# A minibinder against a winged helix-turn-helix protein

The starting design was a 78-residue minibinder that laid its strands across the helices of a winged helix-turn-helix domain-containing protein from Betaproteobacteria. All structures and binding effects described here were computed, not measured.

The target, possibly one domain of the full protein: MPVEMPVETRVKTPEKILAALMARPDLTLAGLASSIGKSLSAVERATARLVREEKLRFVGPKKGGHWEVLE

The starting binder: SNSYKELAKIKTKEFTIVILQGSKKTARAFIFIKNPKKYVKEKKLDKKIEKKIKKILNEFQKKNGIKFKDIVIIFLPQ

Structure prediction before any mutation:
Amino acid sequence: MPVEMPVETRVKTPEKILAALMARPDLTLAGLASSIGKSLSAVERATARLVREEKLRFVGPKKGGHWEVLE
Amino acid sequence: SNSYKELAKIKTKEFTIVILQGSKKTARAFIFIKNPKKYVKEKKLDKKIEKKIKKILNEFQKKNGIKFKDIVIIFLPQ
């Protein structure tokens, strides 16, 4: 089956966040928001939810740290 | 939205592809373009880069017996 690009997607904001942070763990929330085409506040709420759900955590100092995606 | 298991991460100078598990026979590909100003014009991805991505994804489907149900292109900040 040949790949067609782009494929229609029902990918939600949390899934885009997790994938983006797997690719670039050092993204700021502002950089993440611009990358996935969402407002900063939407990304802040979604990342907070992901942290609360133990799917995401921030590691290291606020400057120079990075995100880790949890299973 | 249920599976976040990484099956592969493929890095090139132009892009990174993150492949997440879907079902047992499906996956999701997220393609992150590293320098969109260089590789994207008029909101369209460069044809050579697109062809390279398609080749990688097709080979992954064949080798792993999976089908991509979602393919998403994301432009990374500079």
């Amino acid at each position: 089956m040949p790949v067609e690009m782009p494929v229609e997607t029902r990918v939600k904001t949390p899934e885009k966040i997790l994938a983006a942070l797997m690719a670039r763990p050092d993204l700021t929330l502002a950089g993440l928001a611009s990358s996935i085409g969402k407002s900063l506040s939407a990304v802040e709420r979604a990342t907070a939810r992901l942290v609360r759900e133990e799917k995401l955590r921030f590691v290291g100092p606020k400057k120079g740290g990075h995100w880790e995606v949890l299973e | 939205s249920n599976s976040y298991k990484e099956l592969a991460k493929i890095k090139t100078k132009e892009f990174t592809i993150v492949i997440l598990q879907g079902s047992k026979k499906t996956a999701r590909a997220f393609i992150f373009i590293k320098n969109p100003k260089k590789y994207v014009k008029e909101k369209k991805l460069d044809k050579k880069i697109e062809k390279k991505i398609k080749k990688i994804l097709n080979e992954f489907q064949k080798k792993n017996g999976i089908k991509f149900k979602d393919i998403v292109i994301i432009f990374l900040p500079q």

At the centre, binder V18, L20, F30 and F32 covered a largely nonpolar patch around target A19, A20, M22 and A23, and binder R28 formed a salt bridge with target E15. The target's N-terminal tail ran along the binder's helix and fourth strand. Binder Y4 met target E15, L18 and K55 at one edge, while binder L76 and P77 reached target R24, L27 and G31 at another.

Each trial made substitutions in the parent sequence, meaning the best binder so far.

## The rim and the fourth strand

In trial 1, with S1Y made, binding to the target was predicted to be comparable. The serine at the binder's N-terminus had no lasting contact, and the tyrosine only grazed target E15. A ring at a loose chain end probably buried too little surface to matter. The parent sequence was kept.

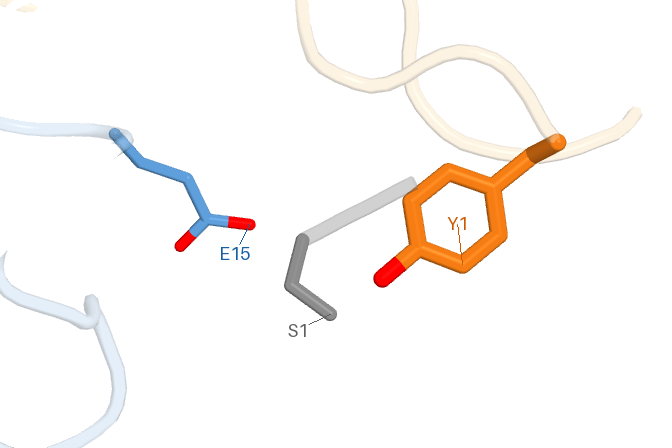
S1Y near target E15, with the old binder laid onto the new pose, the old side chain in gray, the new one in orange and the target in blue. In every panel, a dashed line is a polar contact in that particular model; only those that persist from model to model count as bonds in the text.

Introducing L20Y, D70N and I71M in trial 2 lowered predicted binding. Binder L20, on the second strand, had rested against target M22. On the fourth strand, D70 had met target V11, and I71 had gathered target V3, M5 and V7. The variant could not be placed reliably, so its contacts were unknown. Added bulk, a lost charge or the loss of a branched side chain could each have contributed, and all three substitutions were dropped.

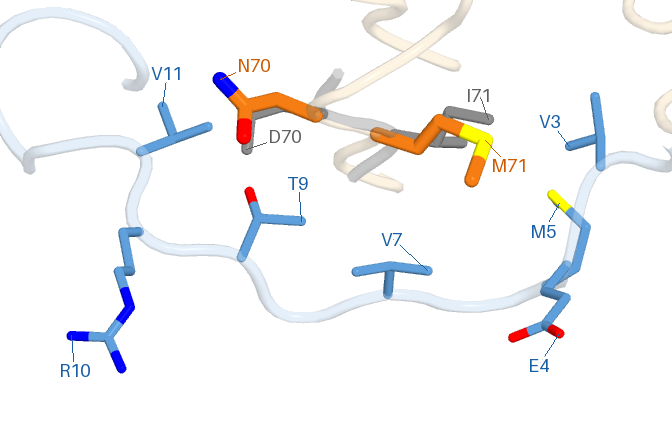
I71M and D70N beside the target's tail, including V3, M5, V7 and V11.

Predicted affinity following K9F, K54M and P77H in trial 3 turned out lower. Binder K9 had hydrogen-bonded to the backbone of target M22, K54 in the helix had lain against target M5, and the loop residue P77 had touched target L27 and G31. A phenylalanine side chain cannot donate a hydrogen bond, and histidine lacks proline's rigidity, but without a trustworthy pose these remained possible explanations only. The set was discarded.

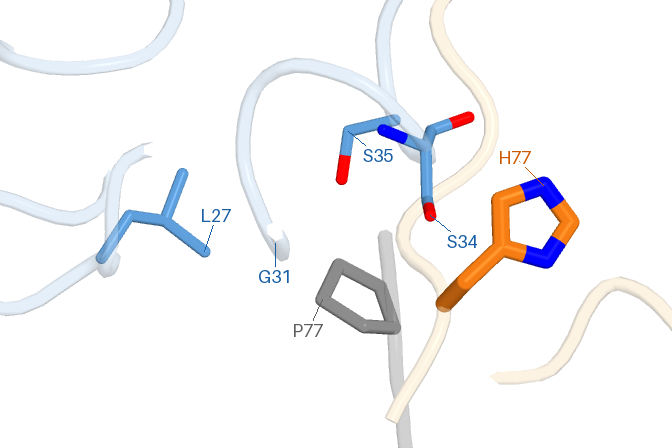
P77H with target L27, G31, S34 and S35.

What the E50I, D70E and L76V variant of trial 4 did to modelled binding was reduce it. Binder E50 had only brushed target M5 from the helix, D70 had met target V11, and L76, in the C-terminal loop, had leaned on target R24. The shorter valine may have fallen short of that arginine, though the pose was uncertain and the trial isolated no cause. The starting design remained the parent sequence.

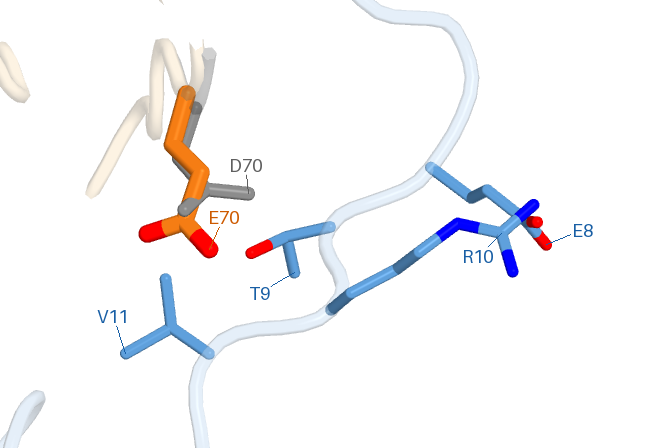
D70E with target E8, T9, R10 and V11.

## Along the target helix from E15 to A23

With E6K made in trial 5, binding was predicted to be far better. The glutamate in the binder's N-terminal loop had scarcely reached target M22, whereas the lysine settled against it. Binder V18 also gained contact with target A19, while V72 lost target T9. Lysine has a long hydrocarbon stem beneath its charge, which plausibly suited methionine better than a shorter, acidic side chain did. E6K was carried forward.

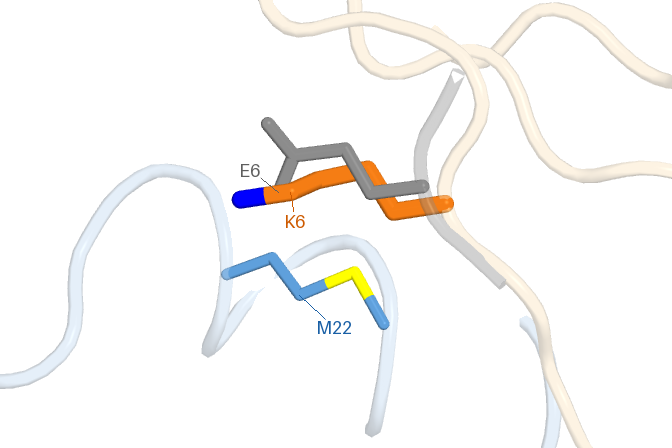
E6K beside target M22.

Introducing Y4V and K43G in trial 6 raised predicted binding. The tyrosine in the binder's N-terminal loop had spanned target E15, L18 and K55. Valine kept only the nonpolar L18, and binder L20 gained contact with target E15. Loop position 43 had no stable contact before or after. The smaller residue at position 4 may have let the central strands sit more snugly, although an effect of glycine on the binder's own shape could not be excluded. Both substitutions joined the parent sequence.

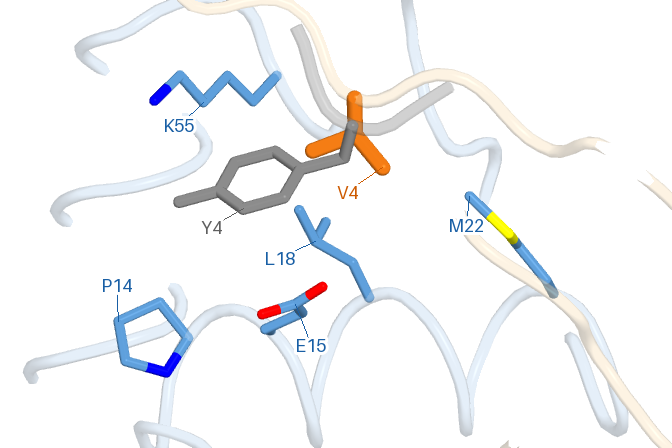
Y4V with target P14, E15, L18, M22 and K55.

Computed affinity following R28N, K55R and F75K in trial 7 came out higher. On the third strand, asparagine replaced arginine's salt bridge to target E15 with a hydrogen bond. Binder position 55, in the helix, stayed out of steady contact, and position 75 kept its backbone hydrogen bond to target S35. Binder L20 gained target A19, while I74 lost target I36. A short polar residue may have satisfied the glutamate with less crowding, but the credit belonged to the three together, and all were retained.

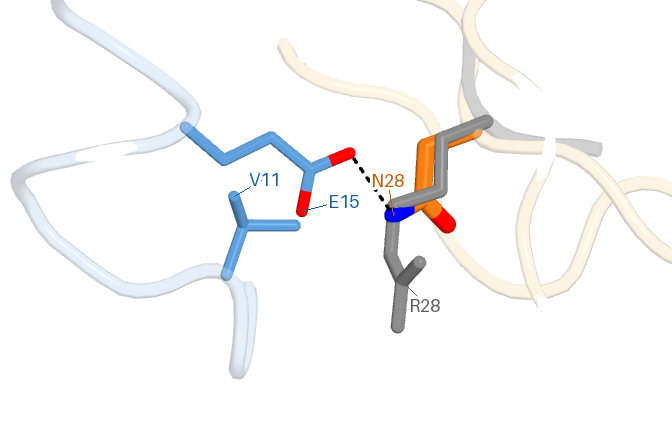
R28N with target V11 and E15.

In trial 8, the F32M and K75Q variant did essentially nothing to predicted binding. Methionine on the third strand covered target A19, A20 and A23 as phenylalanine had, although binder V18 lost target A23 and L20 lost target A19. Glutamine kept the bond to target S35, as expected of an interaction made through the backbone. The alanine patch seemed to accept either nonpolar side chain. Neither substitution was adopted.

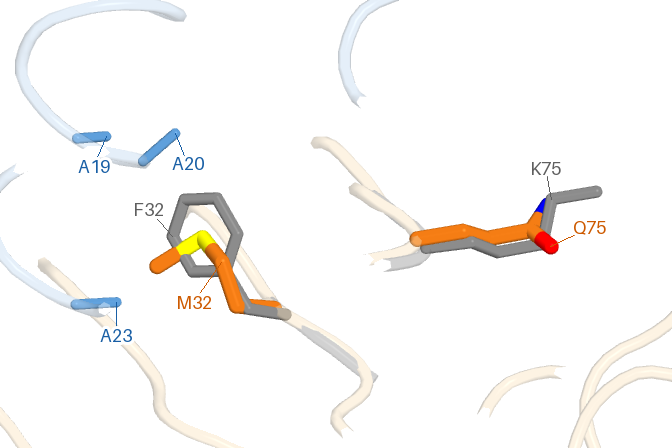
F32M and K75Q, with target A19, A20 and A23.

## Beside the target's N-terminal tail

When K11V, N35L and D70E were made in trial 9, binding was expected to be comparable. Binder positions 11, on the first strand, and 35, in a loop, had no regular contact in either form. In the parent sequence, D70 now hydrogen-bonded to target T9 and touched target V11. Glutamate preserved both and added a hydrogen bond to the backbone of target R10, without evident benefit. The parent sequence stood.

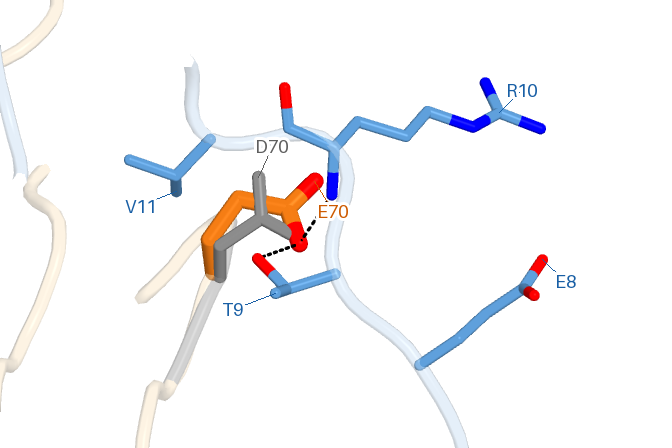
D70E alongside target E8, T9, R10 and V11.

Introducing D70E alone in trial 10 left predicted binding intact. Glutamate again kept target T9 and V11, this time adding a salt bridge with target R10. Charge pairs often earn little because both partners give up water and freedom of movement, which may have applied here. Either acid appeared to serve, making D70E a less likely cause of the decline in trial 4. Aspartate was kept.

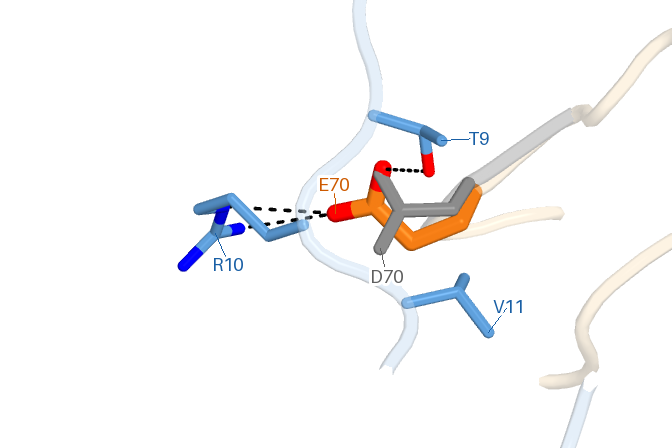
D70E with target T9, R10 and V11.

Modelled affinity following N2H, N58F and F68V in trial 11 turned out lower. Binder N58, in the helix, had touched target V3 and hydrogen-bonded to its backbone, and phenylalanine did neither. In the binder's loops, V68 picked up target M1, and position 2 still only skimmed target K55. Losing a polar partner for the tail's exposed backbone was the likeliest cause, though it was not tested alone. None of the three was kept.

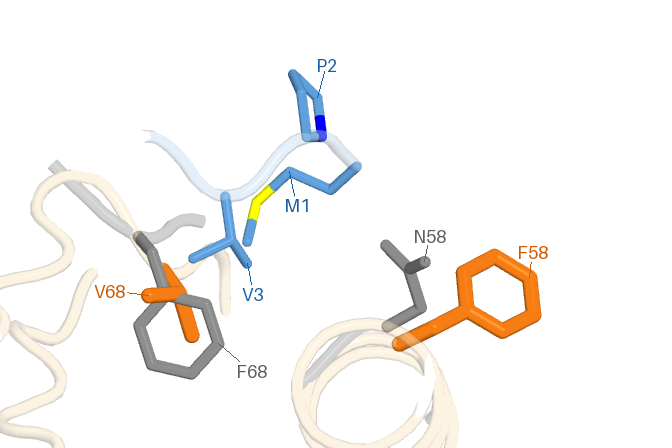
N58F and F68V with target M1, P2 and V3.

## The central strands and the C-terminal loop

What the L20M, N28L and K69L variant did to predicted binding in trial 12 was reduce it sharply. Binder L20 had touched target E15, A19 and M22, and methionine kept only the latter two. Leucine at position 28 met target V11 but could not hydrogen-bond to target E15. Loop position 69 made no steady contact either way. Binder I74 gained target K16 and I36, which did not compensate. Leaving the target's glutamate without its partner among nonpolar side chains was plausibly costly, and the set was rejected.

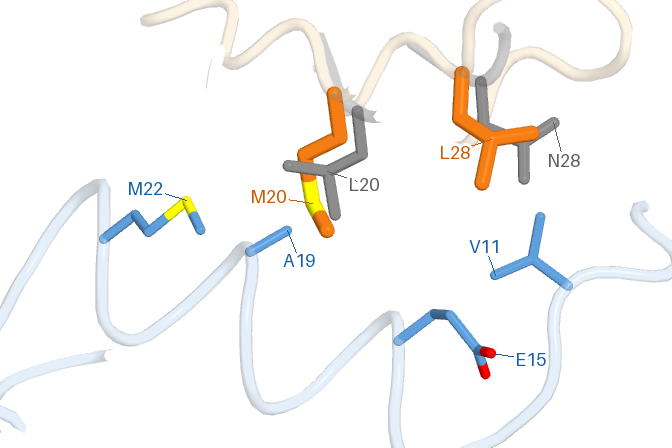
L20M and N28L with target V11, E15, A19 and M22.

With L76F made in trial 13, binding was predicted to be poorer. Leucine had rested on target R24, and phenylalanine reached target A23 and L27 as well. The contacts did not explain the loss, although the rigid ring may have fitted this edge awkwardly. Leucine stayed.

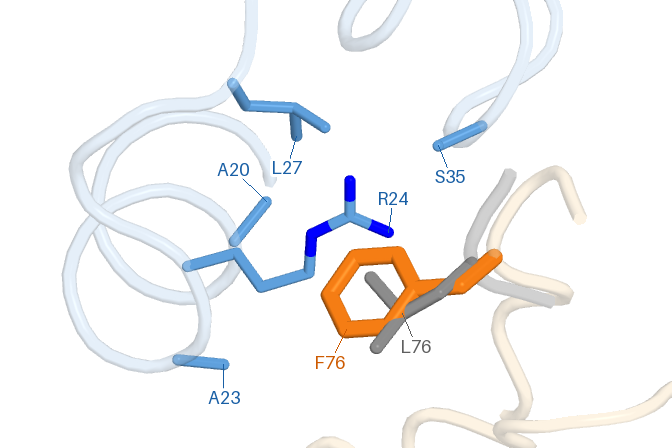
L76F with target A20, A23, R24, L27 and S35.

Introducing I31V and K34V in trial 14 left computed binding about the same. Neither position, on the third strand and in the following loop respectively, engaged the target before or after, which probably explained the tolerance. Elsewhere, binder I74 gained target I36 and I71 lost target M5. The parent sequence was unchanged.

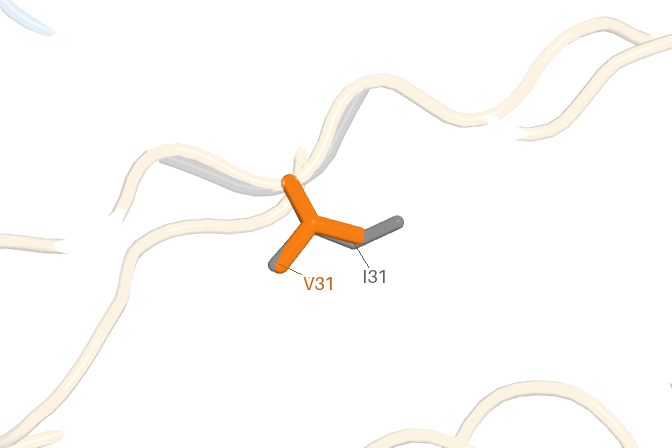
I31V, with no target residue near enough to be drawn.

Predicted affinity following L20F, K67Y and L76V in trial 15 came out far lower. Binder L20 had sat against target E15, A19 and M22, while the loop residues K67 and L76 had met target M1 and R24 respectively. No dependable pose emerged. The result echoed both the aromatic residue at position 20 in trial 2 and L76V in trial 4, so central crowding or lost reach at the edge was plausible, and K67Y could not be cleared. All were dropped.

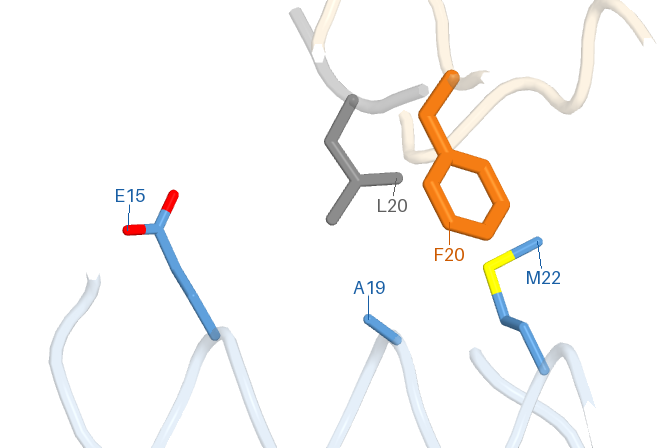
L20F with target E15, A19 and M22.

In trial 16, the K6L, K54R and L76E variant made essentially no difference to modelled binding. Binder L6 still lay against target M22, consistent with that site needing hydrocarbon more than positive charge. Binder R54 kept target M5 and added V3, and E76 formed a salt bridge with target R24. Binder F32 shifted from target A19 and A20 toward R24, L20 lost target A19, and I74 gained target A20 and I36. Gains at the edge may have offset losses in the centre. The substitutions were not taken up.

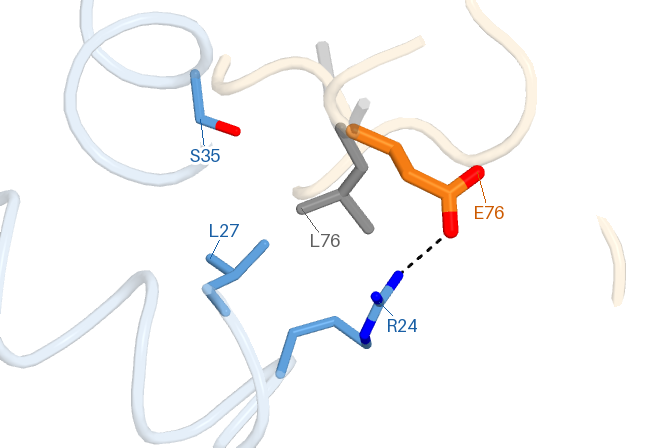
L76E with target R24, L27 and S35.

## The whole interface

The best design came from trial 7 and carried Y4V, E6K, R28N, K43G, K55R and F75K. It was predicted to bind far better than the start, with a confidently modelled interface.

Its sequence: SNSVKKLAKIKTKEFTIVILQGSKKTANAFIFIKNPKKYVKEGKLDKKIEKKIKRILNEFQKKNGIKFKDIVIIKLPQ

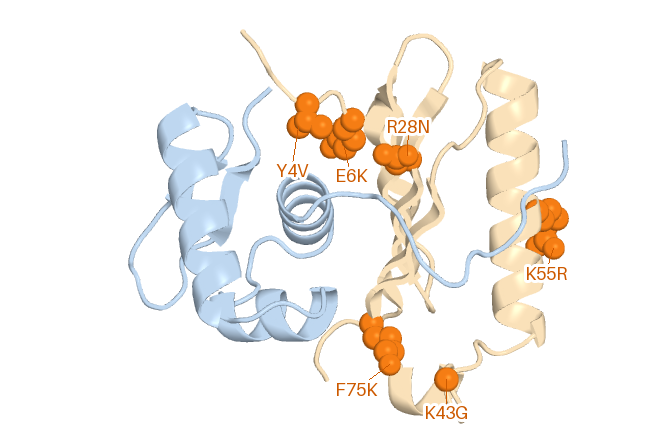
The final complex, with the target in pale blue, the binder in pale orange and the side chains that differ from the start as orange spheres.

The predictions favored a nonpolar centre, with binder V18, L20, F30 and F32 covering the target helix around A19, M22 and A23. Beside it they favored a side chain at binder position 6 able to lay hydrocarbon against target M22, the only gain traced to a single substitution. Combined substitutions suggested a small nonpolar residue at position 4 for target L18 and a short hydrogen-bond donor at position 28 for target E15.

Around that centre, the favored design held the target's tail with nonpolar L57, I71, V72 and I73, an asparagine at position 58 for the backbone of target V3, and either acid at position 70 for target T9. Binder K9 bonded to the backbone of target M22, and position 75 reached target S35 whichever side chain was tried. Opposite target R24, position 76 suited leucine, with glutamate tolerated in combination.

The predictions argued against phenylalanine at binder position 76 and, less certainly because other substitutions came along, against valine there, aromatic rings at position 20, and nonpolar replacements for the hydrogen-bonding residues at 9, 28 and 58. Extra contacts alone did not reliably improve predicted binding.